# Reshaping a minibinder for a transposase helix-turn-helix protein

The target was a transposase helix-turn-helix domain-containing protein from Gammaproteobacteria.

Target sequence: MLSYEDVKQKPKTLMAMTSLKASEFEELLVSFAATWDEETGRNLTKGGRPPIIASMADRLLFILFYLKTYPLQEVIAHLFGMSQPQANFTIHRLSRVLNKTLDARGHKPPGSPRRCCPGWSRRRGRTWA

Starting binder sequence: NKAYIAYLRFKRGADAWLKRHRRILAEQGDKMSPEERKDLEDVIEVPQEIYDAELQKMREAMQ

Backbone model:
Amino acid sequence: MLSYEDVKQKPKTLMAMTSLKASEFEELLVSFAATWDEETGRNLTKGGRPPIIASMADRLLFILFYLKTYPLQEVIAHLFGMSQPQANFTIHRLSRVLNKTLDARGHKPPGSPRRCCPGWSRRRGRTWA
Amino acid sequence: NKAYIAYLRFKRGADAWLKRHRRILAEQGDKMSPEERKDLEDVIEVPQEIYDAELQKMREAMQ
Repeated sequence: MLSYEDVKQKPKTLMAMTSLKASEFEELLVSFAATWDEETGRNLTKGGRPPIIASMADRLLFILFYLKTYPLQEVIAHLFGMSQPQANFTIHRLSRVLNKTLDARGHKPPGSPRRCCPGWSRRRGRTWA
Repeated sequence: NKAYIAYLRFKRGADAWLKRHRRILAEQGDKMSPEERKDLEDVIEVPQEIYDAELQKMREAMQ
């Protein structure tokens, strides 16, 4: 199972998966965690579905890896130890949290990934709907 | 037998992903800056290593 604890020891791997070096990832992680806590706090009284991924860093790694490389959902599901339907749900939840995180930092919504995901992925096969 | 089906589905998805990205590199690589090309090469190499390691673990689990 993929984890940030393992990946952070491999700068090339982290950069390839996320387009971020560890310092940038960890800076984003602080904001991401705050947004997650706000969203989760609002949803706890509504009986929201519990998270599949327990680690905050692993949640951020999951969604950045998905958005950087767009693996088939069953592939990323297996890598993070969940079913394909669970991966679909997790992608939608974490995309929303990430979008709000980027908005709060003054970055553009995911329809324009210049600041979060620089490089070739902006030019290839991505649709921000 | 479910373990073998899961292995084949993962392998199919990993192989298709690698093939697509290798095609992008072949078609667009010369039009990229050296930095962008290196990023794409790493984006192919790193997931390939991850997929290969996971495929090996799945094979060992079926023995």

Every structure and every effect on binding described here was computed, not measured.

## Along the binder's two helices

The first mutant put glutamate in place of the binder's His21 and valine in place of Asp39, and the predicted verdict was strongly detrimental. His21 had only grazed target Thr69, and Asp39 had no consistent partner. The mutant could not be placed reliably on the target, a result those sparse contacts did not explain. The starting sequence remained the working design.

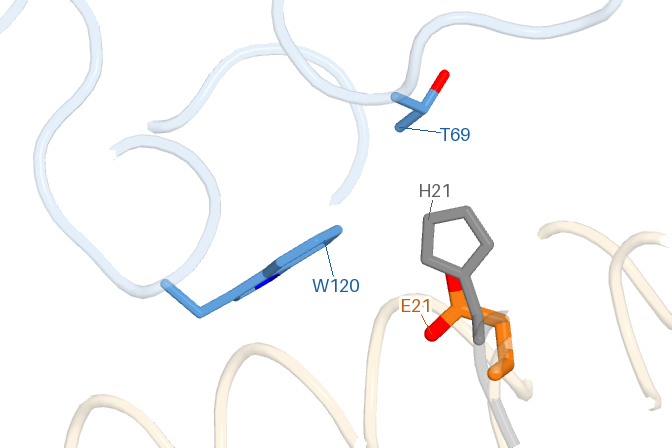
Glutamate in place of His21, overlaid on the earlier pose near target Thr69 and Trp120, with the old side chain gray, the new one orange and the target's residues blue. These views use one predicted model apiece and draw its polar contacts as dashes; the text goes by what most predictions agree on, which may be fewer bonds.

With proline in place of Phe10 and asparagine in place of Val43, the modelled grip was far looser. Phe10 had rested against target Val75, His78 and Leu79, and Val43 against target Ala16. No dependable complex emerged for the mutant. Proline removed an aromatic ring and may have disrupted the first helix, while asparagine made a nonpolar contact polar. Either could have been responsible.

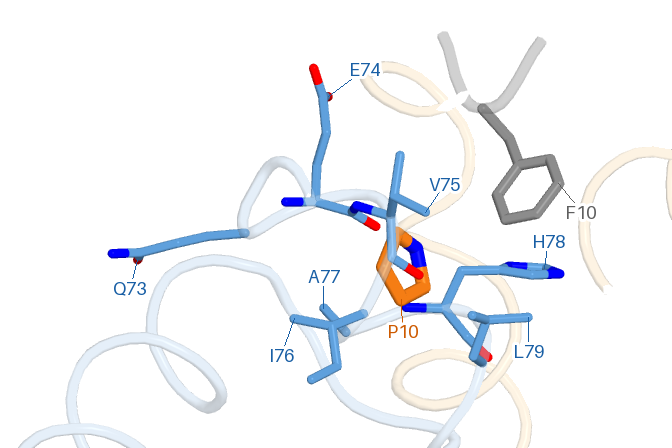
Proline in place of Phe10, overlaid on the earlier pose beside target Val75, His78 and Leu79.

For isoleucine in place of Arg12 and proline in place of Glu45, predicted binding deteriorated sharply. Arg12 had formed a salt bridge with target Glu74, and Glu45 with target Lys12. Neither replacement carried a charge, and the binder's placement became uncertain. Proline, which lacks the backbone hydrogen bond donor a helix relies on, may also have distorted the second helix.

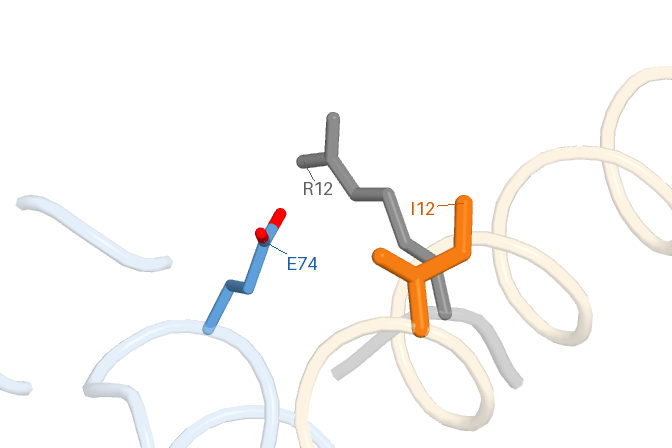
Isoleucine in place of Arg12, overlaid on the earlier pose next to target Glu74.

## The surface from target Phe65 to Leu79

With glutamate in place of Gln28 and phenylalanine in place of Tyr51, the computed strength of binding grew. Position 28 had no lasting target contact in either form. Phe51 lay against target Val75 and Leu79 as tyrosine had, and shedding the hydroxyl may have suited those nonpolar neighbors.

The binder also moved: its Arg20 gained a hydrogen bond to the backbone of target Thr69, its His21 settled against that threonine, and its Ile50 left target Leu79. Neither mutation was tested alone, and both entered the working design.

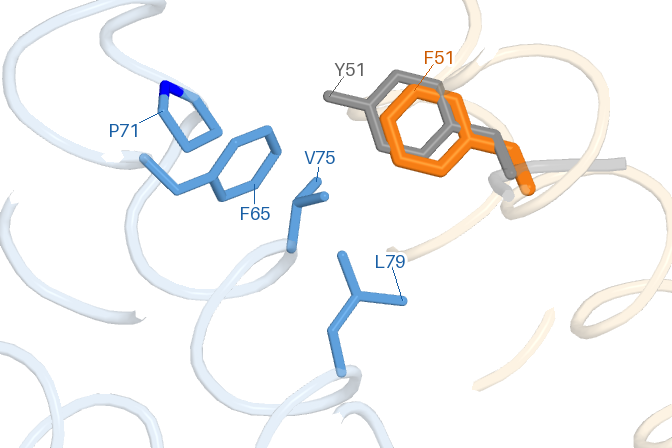
Phenylalanine in place of Tyr51, among target Phe65, Pro71, Val75 and Leu79.

Methionine in place of both Val43 and Pro47 was predicted to be highly beneficial. Val43 had touched target Ala16, whereas Met43 reached target Lys68 and Thr69. Pro47 had lacked a regular partner, but Met47 nestled against target Phe65 and Thr69. As the binder repositioned, its Ile50 picked up target Met17 and regained Leu79, while its Arg20 and His21 gave up their hold on target Thr69 and its Phe51 left target Leu79.

Long, flexible side chains plausibly filled space the shorter ones could not, and removing a proline may have steadied the second helix. Both methionines were carried forward in the working design.

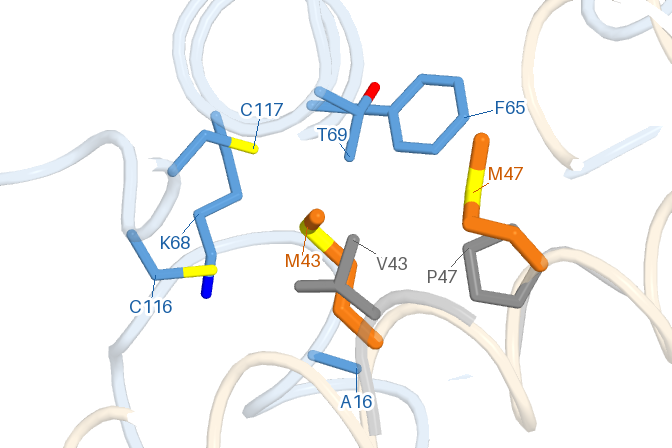
Methionines in place of Val43 and Pro47, with the old binder overlaid on the new pose near target Ala16, Phe65, Lys68 and Thr69.

## Target Lys12, His78 and the rim

With methionine in place of Arg20 and alanine in place of Glu45, the predicted grip was no tighter or looser, so the working design stood. The binder shifted, losing Arg20's faint contact with target Tyr70 and Glu45's salt bridge to target Lys12. Neither new residue found a partner. That salt bridge appeared dispensable, perhaps because water competes well for charged groups.

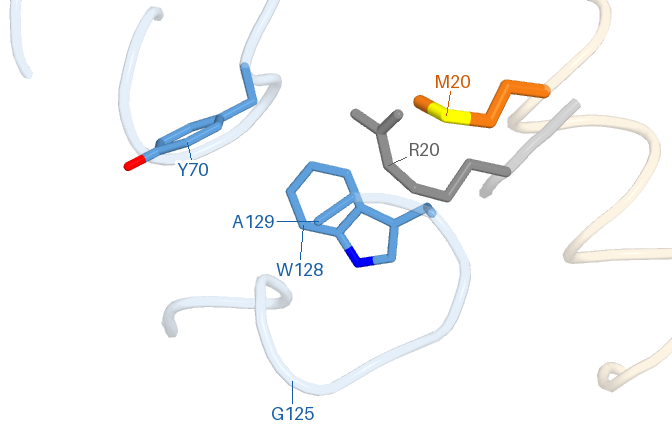
Methionine in place of Arg20, with target Tyr70 and Trp128.

For aspartate in place of Ile24 and glutamine in place of Glu45, binding was expected to persist about unchanged, and neither was kept. Position 24 made no regular contact before or after, although the binder moved. Gln45 replaced the salt bridge to target Lys12 with a hydrogen bond, again suggesting that this position did not need a charge.

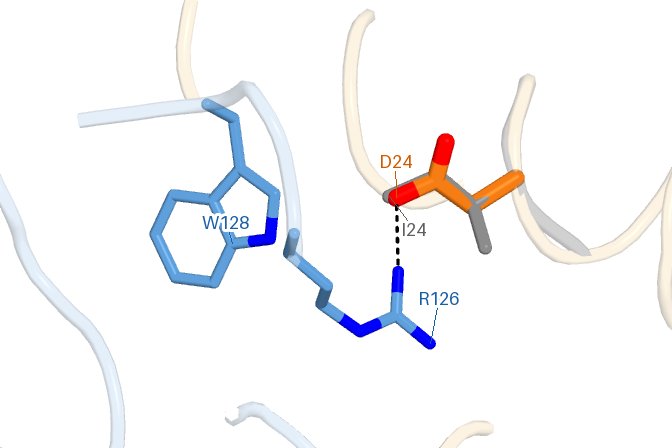
Aspartate in place of Ile24, with the old binder overlaid on the new pose near target Arg126 and Trp128.

With phenylalanine in place of Met43 and asparagine in place of Glu54, the computed strength of binding shrank. Phe43 kept target Lys68 and Thr69 and added Ala16 and Trp120, and the binder's Met32 also met that tryptophan. The shorter Asn54 still touched target Leu79 but lost glutamate's hydrogen bond and packing with target His78. That loss may have outweighed the gains, or the rigid ring may have fitted less comfortably than methionine. The pair was dropped.

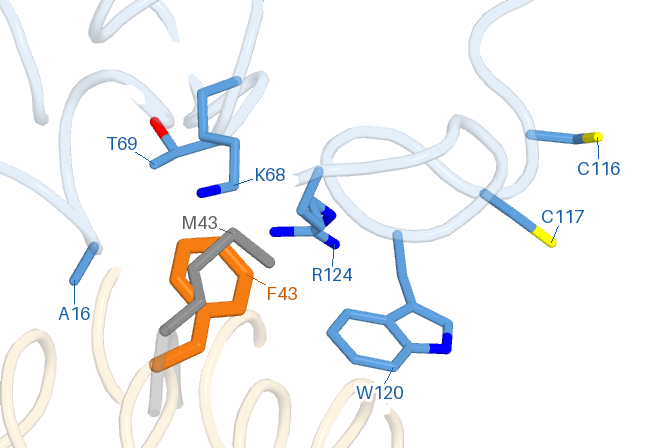
Phenylalanine in place of Met43, among target Ala16, Lys68, Thr69 and Trp120.

Arginine in place of His21, with isoleucine in place of Glu27, was inconsequential in the prediction. His21 had brushed target Thr69 and Cys117, whereas Arg21, on a repositioned binder, formed a hydrogen bond to that threonine's backbone. Position 27 stayed out of contact. The cost of pinning down a flexible arginine may have offset the new bond, and the working design was unchanged.

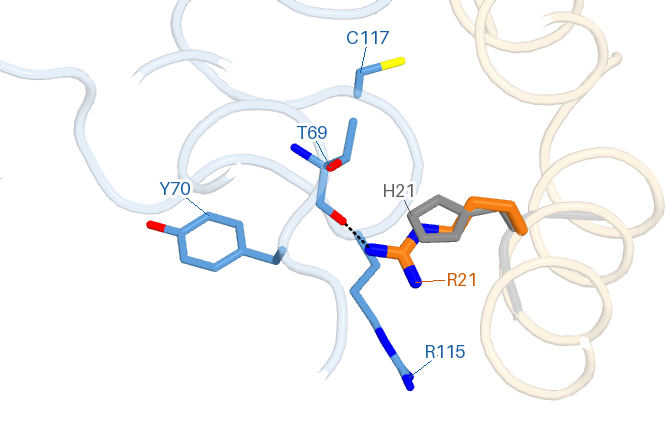
Arginine in place of His21, near target Thr69, Tyr70 and Cys117.

With leucine in place of Arg20 and glycine in place of Asp42, the modelled grip stayed about as tight as before. Leu20 lost arginine's light touch on target Tyr70. Asp42 had leaned on target Lys12 and formed a salt bridge with it, while Gly42 merely skimmed target Ala16. This bridge also seemed expendable, possibly because the binder's Glu45 could still pair with the lysine. Neither mutation was adopted.

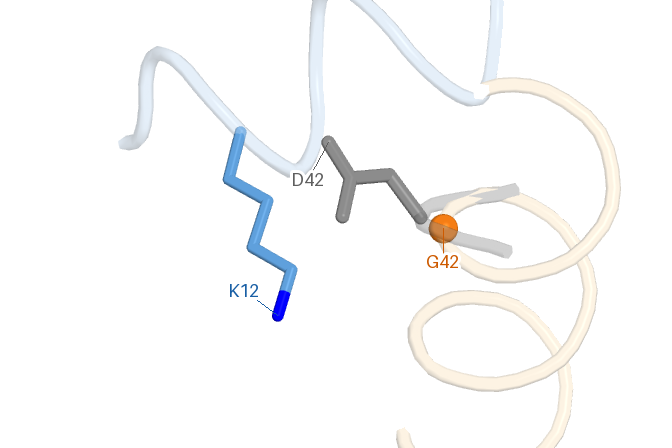
Glycine in place of Asp42, opposite target Lys12.

## The middle of the binder's second helix

For isoleucine in place of both Asp39 and Met47, predicted binding deteriorated. Position 39 had no regular partner either way. Met47 had sat against target Phe65 and Thr69, but Ile47 only grazed target Ala16, Met17 and Phe65, and the binder's Ile50 lost target Leu79.

New hydrogen bonds from binder Arg20 to the backbone of target Thr69 and Tyr70, and a contact between binder Met43 and target Ala16, did not compensate. The shorter, branched isoleucine probably lacked methionine's reach, although the mutation at 39 could have contributed. The pair was discarded.

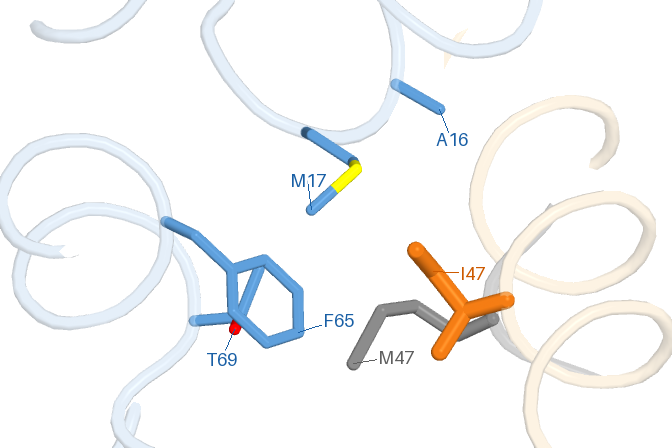
Isoleucine in place of Met47, among target Ala16, Met17, Phe65 and Thr69.

With lysine in place of Arg20 and methionine in place of Leu40, the computed strength of binding persisted. The old residues had made only glancing contacts, with target Tyr70 and Cys117 respectively. The binder shifted and neither replacement engaged the target, so little seemed to depend on these side chains. The working design stood.

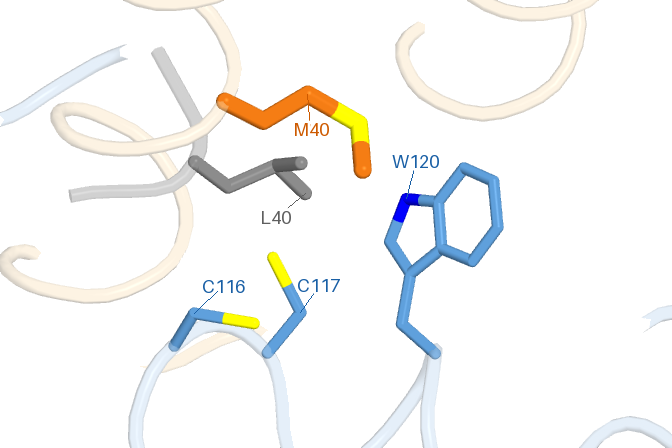
Methionine in place of Leu40, near target Cys116, Cys117 and Trp120.

Lysine in place of Met43, with glycine in place of Glu45, drew a neutral verdict in the prediction and was not retained. Lys43 preserved the packing against target Lys68 and Thr69 and added a hydrogen bond to the backbone of that target lysine. Gly45 gave up the salt bridge to target Lys12. The hydrocarbon stem of Lys43 could apparently stand in for methionine, suggesting that length and flexibility mattered here.

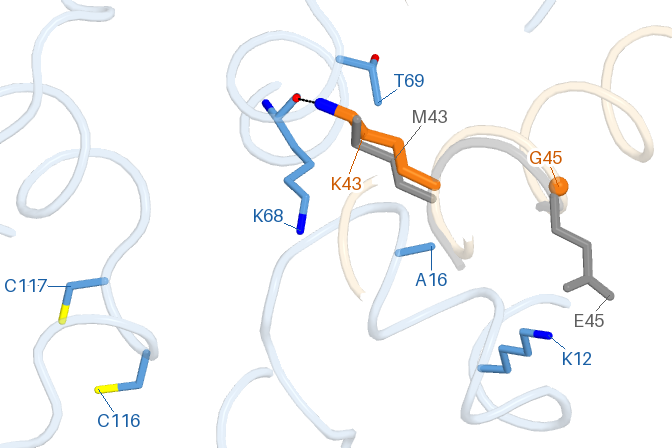
Lysine in place of Met43 and glycine in place of Glu45, with target Lys12, Ala16, Lys68 and Thr69.

With histidine in place of Glu28 and leucine in place of Ile50, the expected grip was much the same. Leu50 kept target Leu2 and Leu79 and exchanged target Met17 for Phe65, seemingly an even trade between nonpolar partners. His28 reached target Trp128, where glutamate had made no contact, and binder Arg20 hydrogen-bonded to the backbone of target Tyr70. These additions brought no clear gain, and the mutant was set aside.

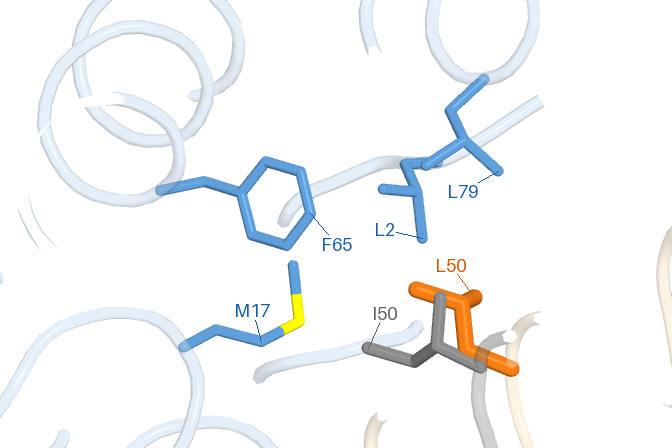
Leucine in place of Ile50, among target Leu2, Met17, Phe65 and Leu79.

## Facing target Thr13 and Ala16

For leucine in place of Val46 and histidine in place of Lys57, binding was predicted to deteriorate severely. Val46 had fitted against target Lys12, Thr13 and Ala16, while Leu46 met target Thr13, Ala16 and Met17. The binder moved, its Asp42 stopped packing against target Lys12, and both Asp42 and Glu45 lost their salt bridges to that lysine. His57 gave up only a marginal contact with target Met1, so the likelier cause was the larger leucine pushing the helix out of position. Neither mutation was kept.

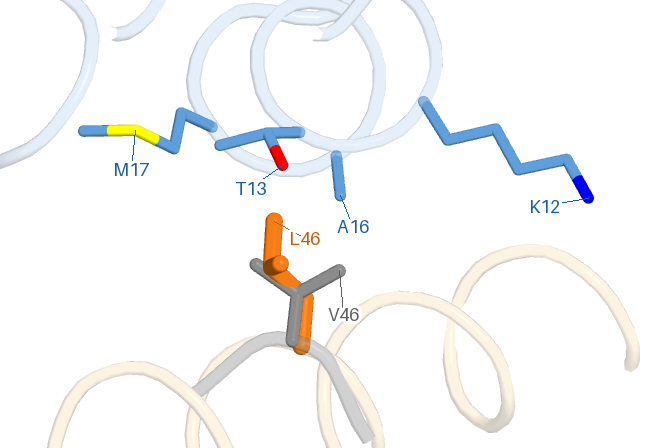
Leucine in place of Val46, beside target Lys12, Thr13, Ala16 and Met17.

With glutamine in place of Phe10 and histidine in place of Val46, the computed strength of binding shrank greatly. Gln10 kept target His78 and hydrogen-bonded to the backbone of target Glu74, but lost target Val75 and Leu79. His46 retained only target Lys12.

In the displaced binder, Asp42 and Glu45 again lost their salt bridges. Its Trp17 traded a hydrogen bond to the backbone of target Thr69 for one to the side chain, and its Arg20 bonded to the backbone of target Thr69 and Tyr70. New polar contacts apparently could not replace the lost nonpolar fit, though the two mutations' effects could not be separated.

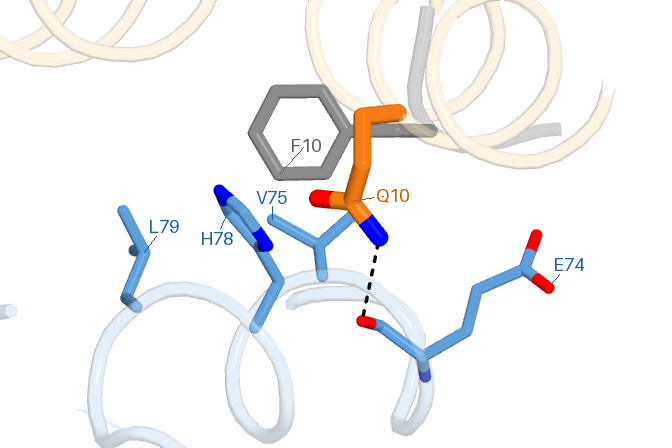
Glutamine in place of Phe10, beside target Glu74, Val75, His78 and Leu79.

## The interface as a whole

The best design overall carried Glu28, Met43, Met47 and Phe51, and was predicted to bind far better than the start, with a confidently modelled interface.

Final binder sequence: NKAYIAYLRFKRGADAWLKRHRRILAEEGDKMSPEERKDLEDMIEVMQEIFDAELQKMREAMQ

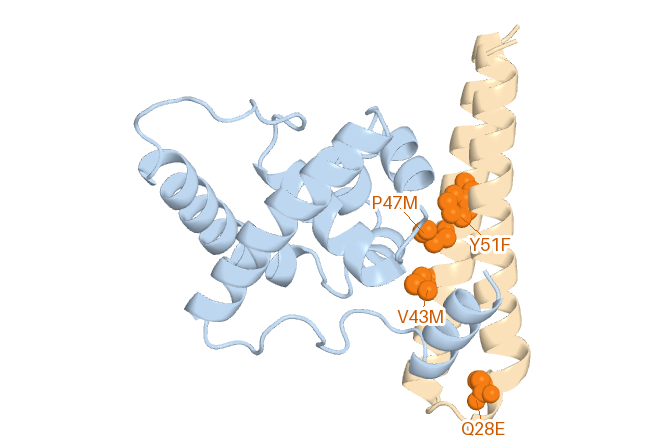
The final complex, with the target pale blue, the binder pale orange and the side chains that differ from the start as orange spheres.

The predictions favored a largely nonpolar face on the binder's second helix: compact Val46 against target Lys12, Thr13 and Ala16, long and flexible side chains at 43 and 47 reaching target Phe65, Lys68 and Thr69, isoleucine or leucine at 50, and Phe51 against target Val75. On the first helix, aromatic Phe10 covered target Val75, His78 and Leu79. Binder Glu54 supplied a hydrogen bond to target His78 that looked worth preserving. Binder Trp17, against target Thr69 and Pro71, and binder Met58, against target His78, completed the interface but were never varied.

The predictions tolerated several residues at binder position 20, and the loss of either salt bridge to target Lys12 on its own. They disfavored mutants that put proline in a helix, enlarged position 46, removed the ring at 10, or shortened 47 or 54. Because the mutations came in pairs, these preferences were inferences, but together they pointed to close nonpolar fit over extra hydrogen bonds at the rim.